# Mutations in a nanobody designed against a plasmid stabilization system protein

The target was the plasmid stabilization system protein from Candidatus Kaiserbacteria.

Target sequence: MLNDDWRLEIDPRVWKELAKIPGKDRLTVISVIESFSVNPYFGDIRKLKSKGDTWRRRVGSYRVYYELNTKQRTVSVFHFERRTSTTY

Starting nanobody, numbered sequentially along the chain: QVQLVESGGGVVQPGRSLRLSCAASGFTFSSYQTGWYRQAPGKQRELVASINKDGDTINYADSVKGRFTISRDNSKNTMYLQMNSLKPEDTAVYYCAKIDKTGLYLTVYWGQGTQVTVSS

A model of the two together, with the target as the first chain:
């Protein structure tokens, strides 16, 4: 790596869940995940109270969950889900 | 070493056209998906257009559909973005990118960017 970008690690289950959503939405979510390589702190994010440096990024009705390792400069995307206004 | 060098940016009036070029070296260009991304001040870097290794699967952001055309010439290791009917909201630094999905990893290699400014 010749730049300061973050390396992205994507759990296979995230790829599997992304394959289930409409193609236009999938393109949008993947673009957000790619942007983590530039800045994983941008946008509608919330730090989670779970163990580790874990965050959630909102993308419309979707949520992307990731963990930061600042020493290795790695973003590990470990969960992806769809939420609706009726989800409890 | 992967290198991506953008060119063709500039200052233009609304409604005009620009053509961006991305010269690639240090990897087998024909084996990878590539794309154009842009970043305006205070905003996240966002996808503009992507094109697979063979040039037969192309995606556009909604904001540019019908106005921008992505293409690639694998024999010249070059990707292009034709930008027609430019609007002030297209003002940004435009980046060429190589997308590498290997195993569990997604690595995005970015160029240095070229400024596009659309102002009346």
């Amino acid at each position: 790596m010749l730049n300061d970008d973050w390396r992205l690690e994507i759990d296979p289950r995230v790829w599997k869940e992304l394959a289930k959503i409409p193609g236009k939405d999938r393109l949008t979510v993947i673009s957000v995940i790619e942007s983590f390589s530039v800045n994983p702190y941008f946008g509608d994010i919330r730090k989670l109270k779970s163990k580790g440096d874990t965050w959630r990024r909102r993308v419309g009705s979707y949520r992307v969950y990731y963990e930061l390792n600042t020493k290795q400069r790695t973003v590990s995307v470990f969960h992806f889900e769809r939420r609706t206004s009726t989800t409890y | 070493q992967v290198q991506l060098v953008e060119s063709g940016g500039g200052v233009v009036q609304p409604g005009r056209s620009l053509r961006l070029s991305c010269a690639a070296s240090g990897f087998t260009f024909s084996s990878y998906q590539t794309g154009w991304y842009r970043q305006a001040p205070g905003k996240q870097r966002e996808l503009v257009a992507s094109i697979n290794k063979d040039g037969d699967t192309i995606n556009y952001a909604d904001s540019v559909k019908g106005r921008f055309t992505i293409s690639r010439d694998n024999s010249k290791n070059t990707m292009y973005l034709q930008m027609n009917s430019l609007k002030p909201e297209d003002t940004a630094v435009y980046y060429c990118a190589k997308i590498d999905k290997t195993g569990l990893y997604l690595t995005v290699y970015w160029g240095q960017g070229t400024q596009v400014t659309v102002s009346s």

All structures and effects on binding described here were predicted by computer, not measured in a laboratory.

1. The first step made two mutations in the starting nanobody: V to L at position 108 and Y to S at position 109, both in CDR3. V108 had rested against target E34, while Y109 had no consistent contact. Predicted binding was weaker, and the starting design remained the parent. The variant could not be placed reliably, and neither mutation could be singled out as the cause.

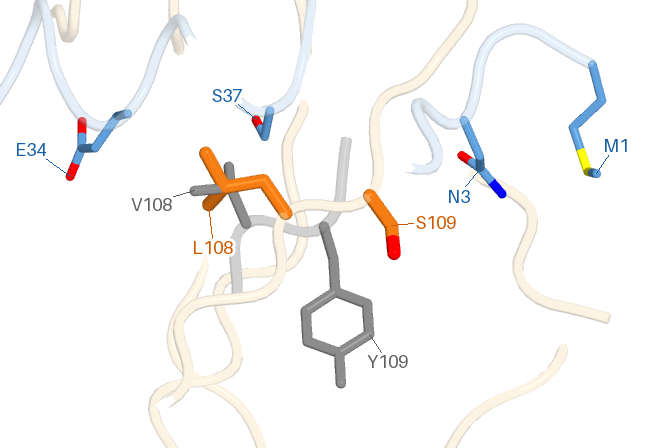
V to L at position 108 and Y to S at position 109 are shown with target E34 and S37, with old side chains gray, new ones orange and target residues blue. Throughout, dashed lines are the polar contacts of just the one model drawn; the description keeps to bonds found in a majority of the models.

2. Next came Y to S at position 105 with L to I at position 106. Y105 had lain against target R7 and E9. L106 had touched target L8, I10 and W15 and shared a backbone hydrogen bond with L8. The modelled interface deteriorated, and no dependable binding arrangement emerged. Isoleucine branches close to the backbone and may have fitted this hydrophobic patch poorly, although the serine could also have contributed.

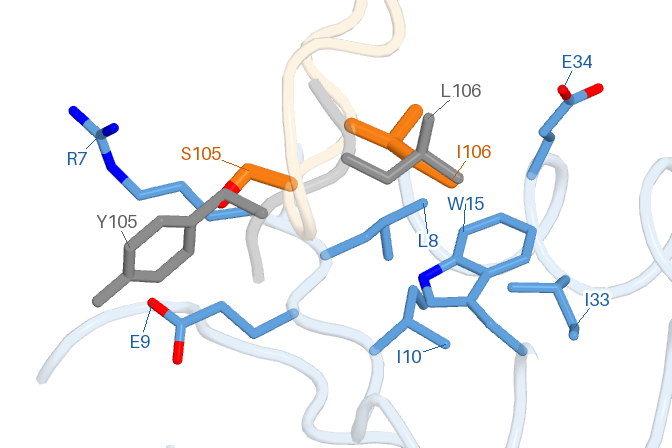
Y to S at position 105 and L to I at position 106 appear with target R7, L8, E9, I10 and W15.

3. A single mutation, Y to N at position 105, removed the ring that lay against target R7 and E9. Predicted binding was essentially unchanged, so the parent was kept. N105 only grazed target L8 and E9, while nanobody Q44 gained a contact with target S35. The aromatic ring appeared to be dispensable.

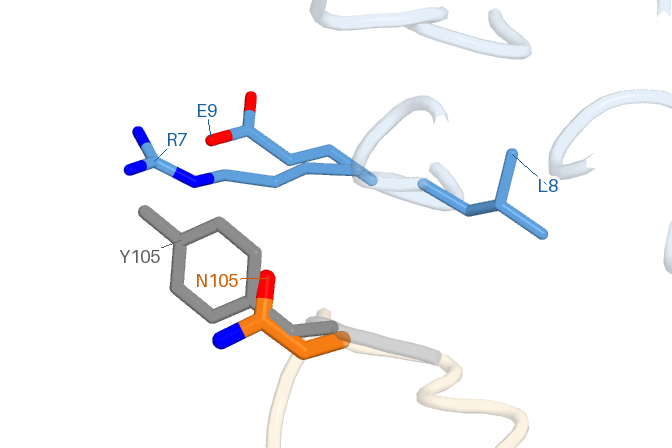
Y to N at position 105 is shown with target R7, L8 and E9.

4. This step combined Y to H at position 105 with T to Y at position 107. Y105 had contacted target R7 and E9, whereas T107 had no regular partner on the target. The modelled interface deteriorated sharply. With no trustworthy complex to inspect and two positions altered, the cause was unresolved.

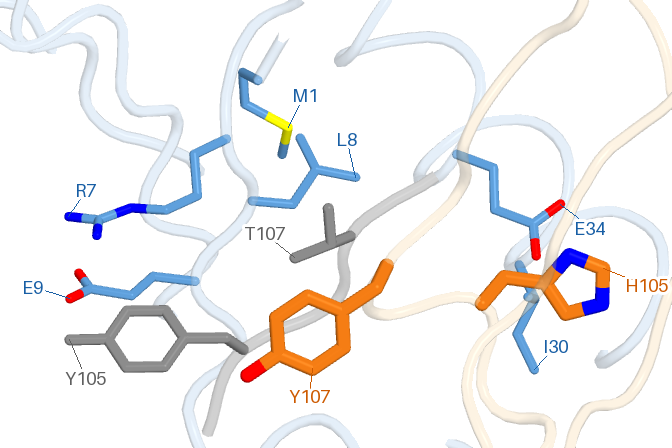
Y to H at position 105 and T to Y at position 107 are overlaid on the parent's pose, with target R7, L8, E9 and E34.

5. T107, which made no lasting contact with the target, was then changed alone: T to V at position 107. Predicted binding became much weaker, and the nanobody's placement was uncertain. Valine resembles threonine in shape but lacks its hydroxyl, so that polar group may have helped to support the conformation of CDR3.

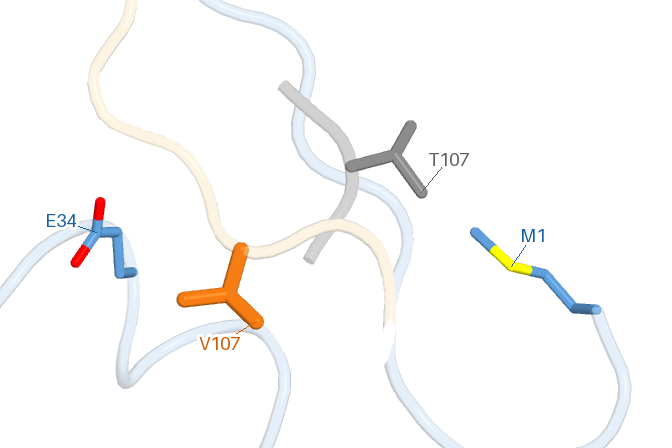
T to V at position 107 is overlaid on the parent's pose, with target M1 and E34.

6. K to V at position 101 replaced a CDR3 lysine that had leaned on target W15. The result was far weaker predicted binding, with no well-defined docking position. The long hydrocarbon stem of lysine can lie along a tryptophan ring, and valine was perhaps too short to do the same.

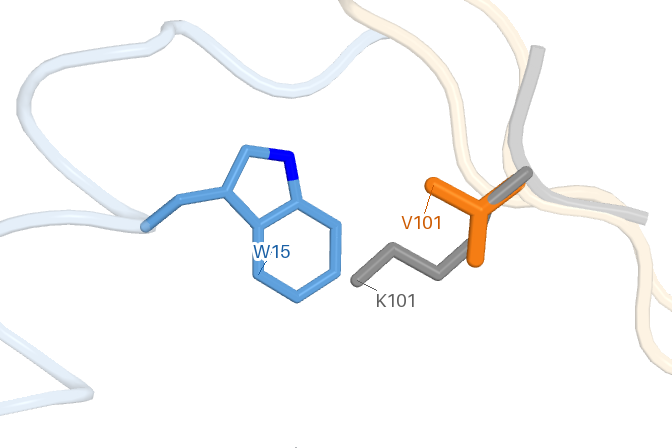
K to V at position 101 is overlaid on the parent's pose, with target W15.

7. Y to K at position 105 put a positive charge where tyrosine had met target R7 and E9. The modelled interface was about as good as before, and the parent stayed. K105 merely brushed target L8 and E9, suggesting that the nearby glutamate offered little reward for an opposite charge.

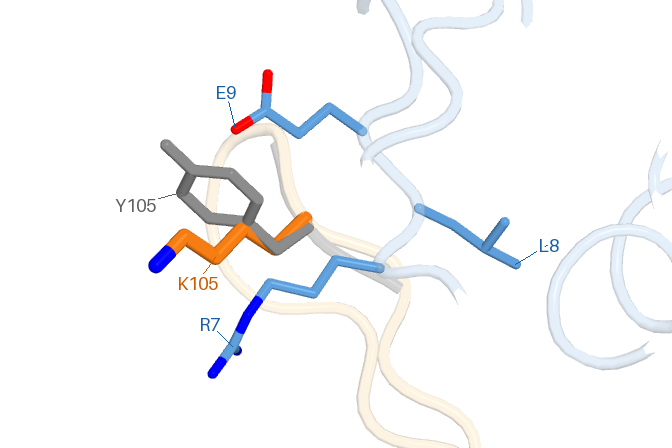
Y to K at position 105 appears with target R7, L8 and E9.

8. V to N at position 108 exchanged the nonpolar side chain beside target E34 for a polar amide. Predicted binding weakened greatly, and no convincing complex was obtained. The position probably needed a hydrophobic group, which can pack against the carbon atoms of a glutamate side chain.

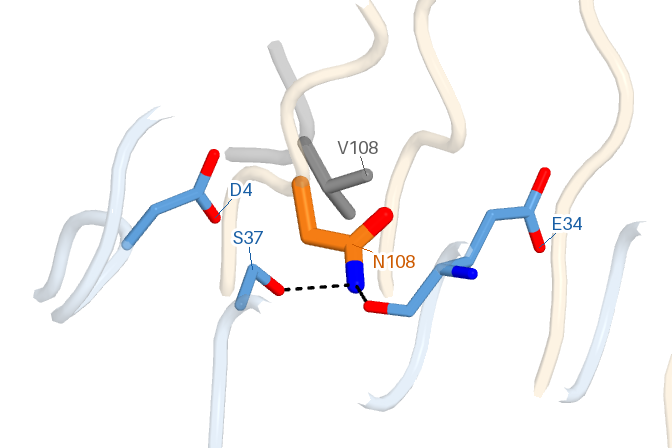
V to N at position 108 is shown with target D4, E34 and S37.

9. V to L at position 108 was now made alone, enlarging the residue that touched target E34. Predicted binding held about level, and the mutation was not retained. L108 preserved the E34 contact, and nanobody Q44 picked up target S35. Because leucine was tolerated, the loss in step 1 probably arose from the serine at position 109 or from the combination.

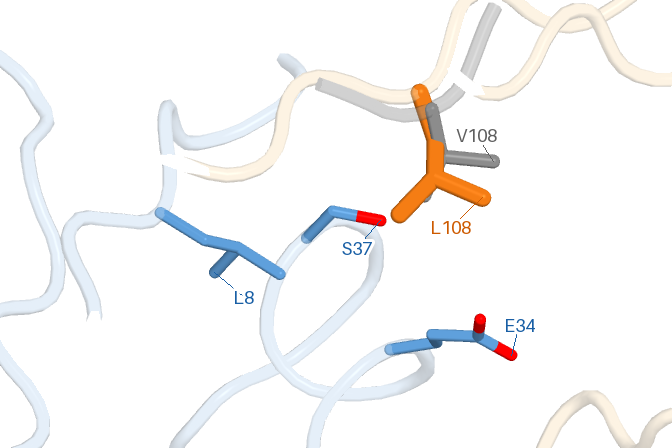
V to L at position 108 is shown with target L8, E34 and S37.

10. T to F at position 107 introduced an aromatic ring in place of a threonine with no persistent target contact. The modelled interface deteriorated severely, leaving the binding geometry undetermined. Together with steps 4 and 5, this suggested that the loop needed a small polar residue here, a preference that direct contacts did not explain.

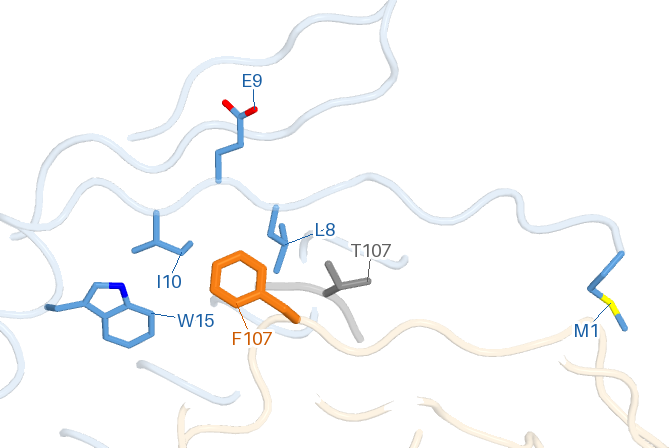
T to F at position 107 appears with target L8, E9, I10 and W15.

11. N to W at position 59, in CDR2, was paired with Y to R at position 105. N59 had touched target L27, and Y105 had touched target R7 and E9. Predicted binding was much weaker, and the variant had no reliable placement. Since position 105 had accepted lysine, the bulky tryptophan was the likelier cause, but it was never tested alone.

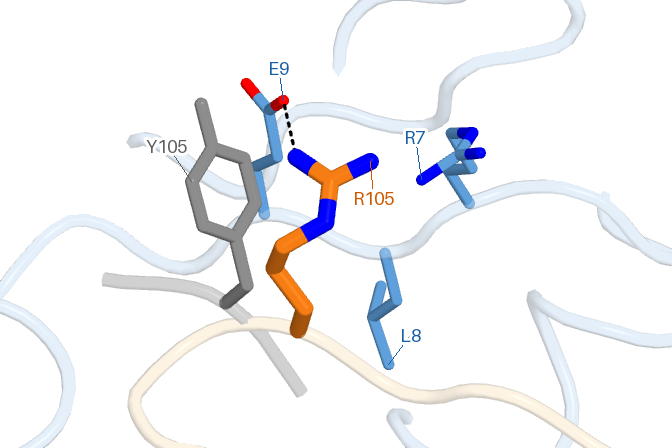
Y to R at position 105 is shown with target R7, L8 and E9.

12. L to V at position 104 shortened a residue that had packed against target P12 and formed a backbone hydrogen bond with target I10. Predicted binding was stronger, and this variant became the parent. V104 kept both interactions, so the contacts did not explain the gain. Valine favors an extended backbone and may have steadied the pairing with the target strand.

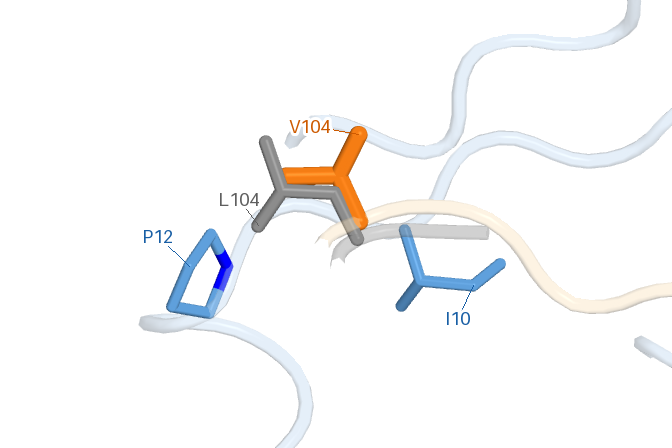
L to V at position 104 is shown with target I10 and P12.

13. The new parent received L to Y at position 106. The leucine had sat against target L8, I10 and W15, with its backbone hydrogen bonded to that of L8. The modelled interface improved, and the tyrosine was carried forward. Y106 retained those interactions and added both packing and a hydrogen bond with target E34. Its ring apparently covered the hydrophobic patch while its hydroxyl reached the carboxylate.

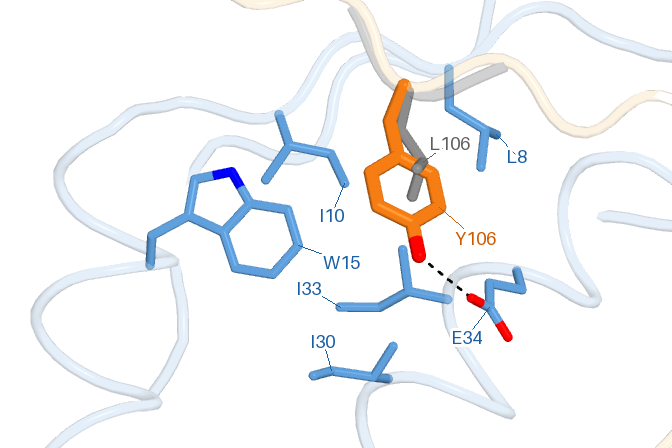
L to Y at position 106 appears with target L8, I10, W15 and E34.

14. I to H at position 99 altered a CDR3 residue that had only glancing contact with target E34. Predicted binding was far weaker than the parent's. H99 formed a hydrogen bond with target R7, but the nanobody shifted, and its Q44 lost hydrogen bonds to target S35 and R57 along with its packing on S35. The new bond seemingly could not offset the disturbed framework contacts.

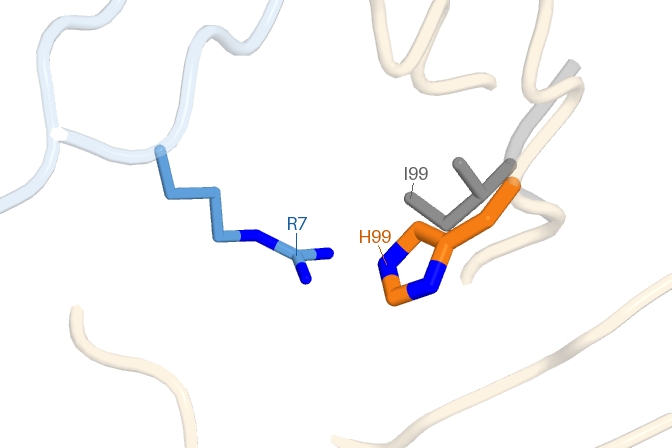
I to H at position 99 is shown with target R7, with the parent overlaid on the new pose.

15. Y to V at position 106 replaced the ring that spanned target L8, I10, W15 and E34. The modelled interface deteriorated, so tyrosine stayed. V106 kept the backbone bond to L8 and still touched L8 and I10, and nanobody V104 gained target E9. However, position 106 no longer reached W15 or E34, which probably accounted for the loss.

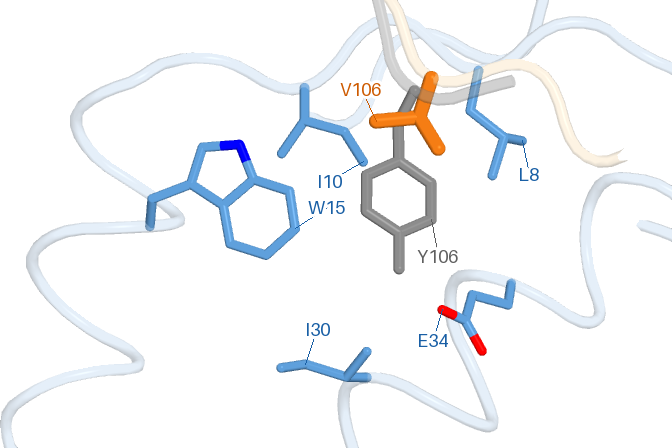
Y to V at position 106 is shown with target L8, I10, W15 and E34.

16. F to L at position 29, in CDR1, accompanied Y to V at position 105. F29 had no stable target contact, while Y105 had rested on target R7 and E9. Predicted binding grew stronger, and both mutations passed into the parent. L29 likewise lacked a regular contact, V105 lightly touched target R7, L8 and E9, and nanobody V104 gained packing against E9. A second valine may have favored strand pairing, but the effects of the two mutations were not separated.

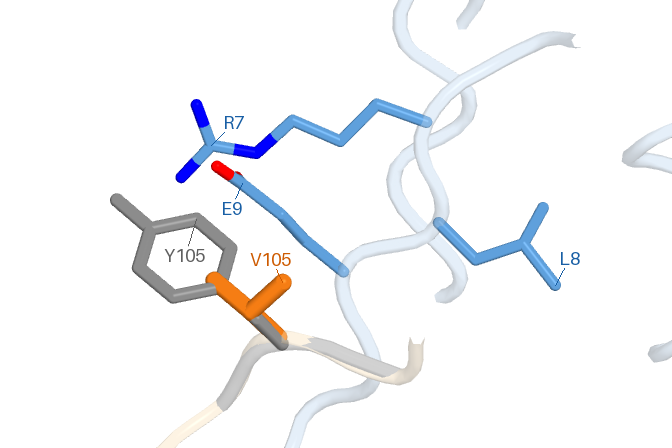
Y to V at position 105 appears with target R7, L8 and E9.

17. V to L at position 104 restored the original residue where valine had contacted target E9 and P12 and bonded to the backbone of I10. The modelled interface deteriorated greatly, and valine was retained. The nanobody adopted a different pose, in which L104 scarcely reached target L8. This agreed with step 12 and with the idea that valine helped to hold the strands in register.

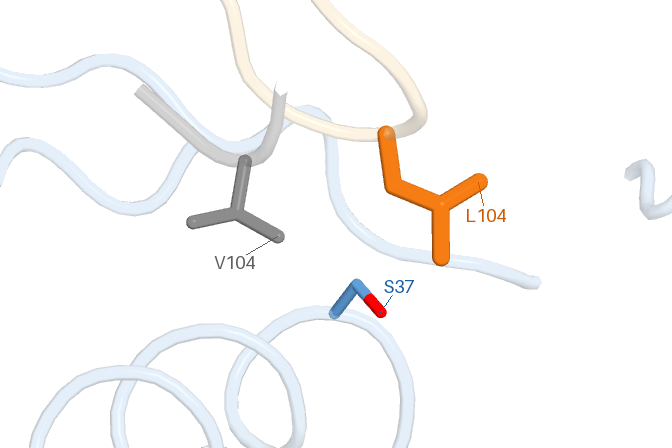
V to L at position 104 is shown with target S37, with the parent overlaid on the new pose.

18. Q to Y at position 33 enlarged a CDR1 residue that had no sustained contact with the target. Much weaker predicted binding followed, and the parent was kept. The nanobody docked differently, yet Y33 had no steady target partner either. The contacts offered no explanation, although the ring might have crowded the neighboring CDR3.

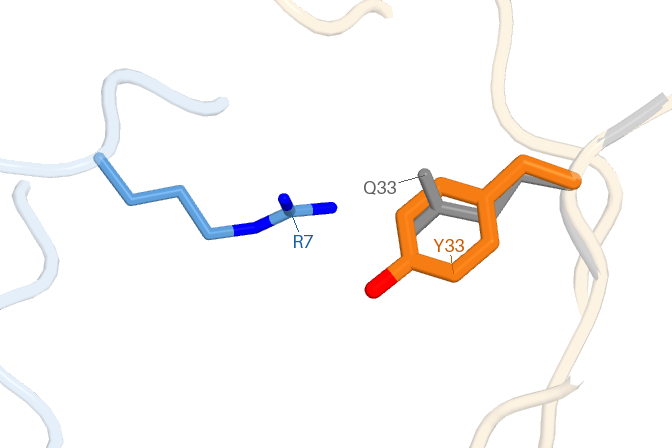
Q to Y at position 33 is shown with target R7, with the parent overlaid on the new pose.

The best design overall came from step 16, and its predicted binding was far stronger than that of the starting nanobody. It carried F to L at position 29, L to V at position 104, Y to V at position 105 and L to Y at position 106, and its interface was modelled with confidence.

Final sequence: QVQLVESGGGVVQPGRSLRLSCAASGFTLSSYQTGWYRQAPGKQRELVASINKDGDTINYADSVKGRFTISRDNSKNTMYLQMNSLKPEDTAVYYCAKIDKTGVVYTVYWGQGTQVTVSS

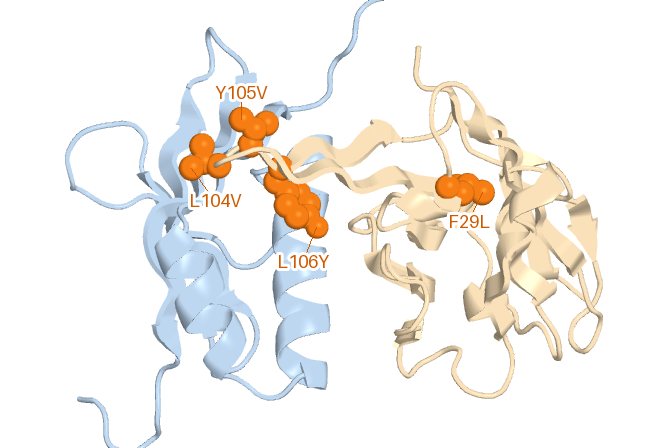
The whole final complex is shown with the target pale blue, the nanobody pale orange and the side chains that differ from the start as orange spheres.

Against this target, the predictions favored a CDR3 whose positions 104 and 106 paired backbone to backbone with target I10 and L8. Position 104 preferred valine to leucine, and position 106 did best with tyrosine, which covered target L8, I10 and W15 while hydrogen bonding to E34. They also favored the long lysine at 101 against target W15 and a nonpolar residue at 108 against target E34. Position 105 accepted varied side chains.

Outside CDR3, nanobody Y37, Q44, L47 and W110 made modelled hydrogen bonds to target E34, R57, S31 and S37, respectively. Nanobody R45 and W110 packed against target V38, N59 touched target L27, and D62 formed a salt bridge with target K24. None of these positions was varied alone, so their best side chains remained unknown.

The predictions argued against a short side chain at 101 or 106, a polar amide at 108, histidine at 99 and tyrosine at 33. They also favored leaving T107, and less certainly Y109 and N59, unchanged. Little or no contact with the target did not make a residue safe to mutate.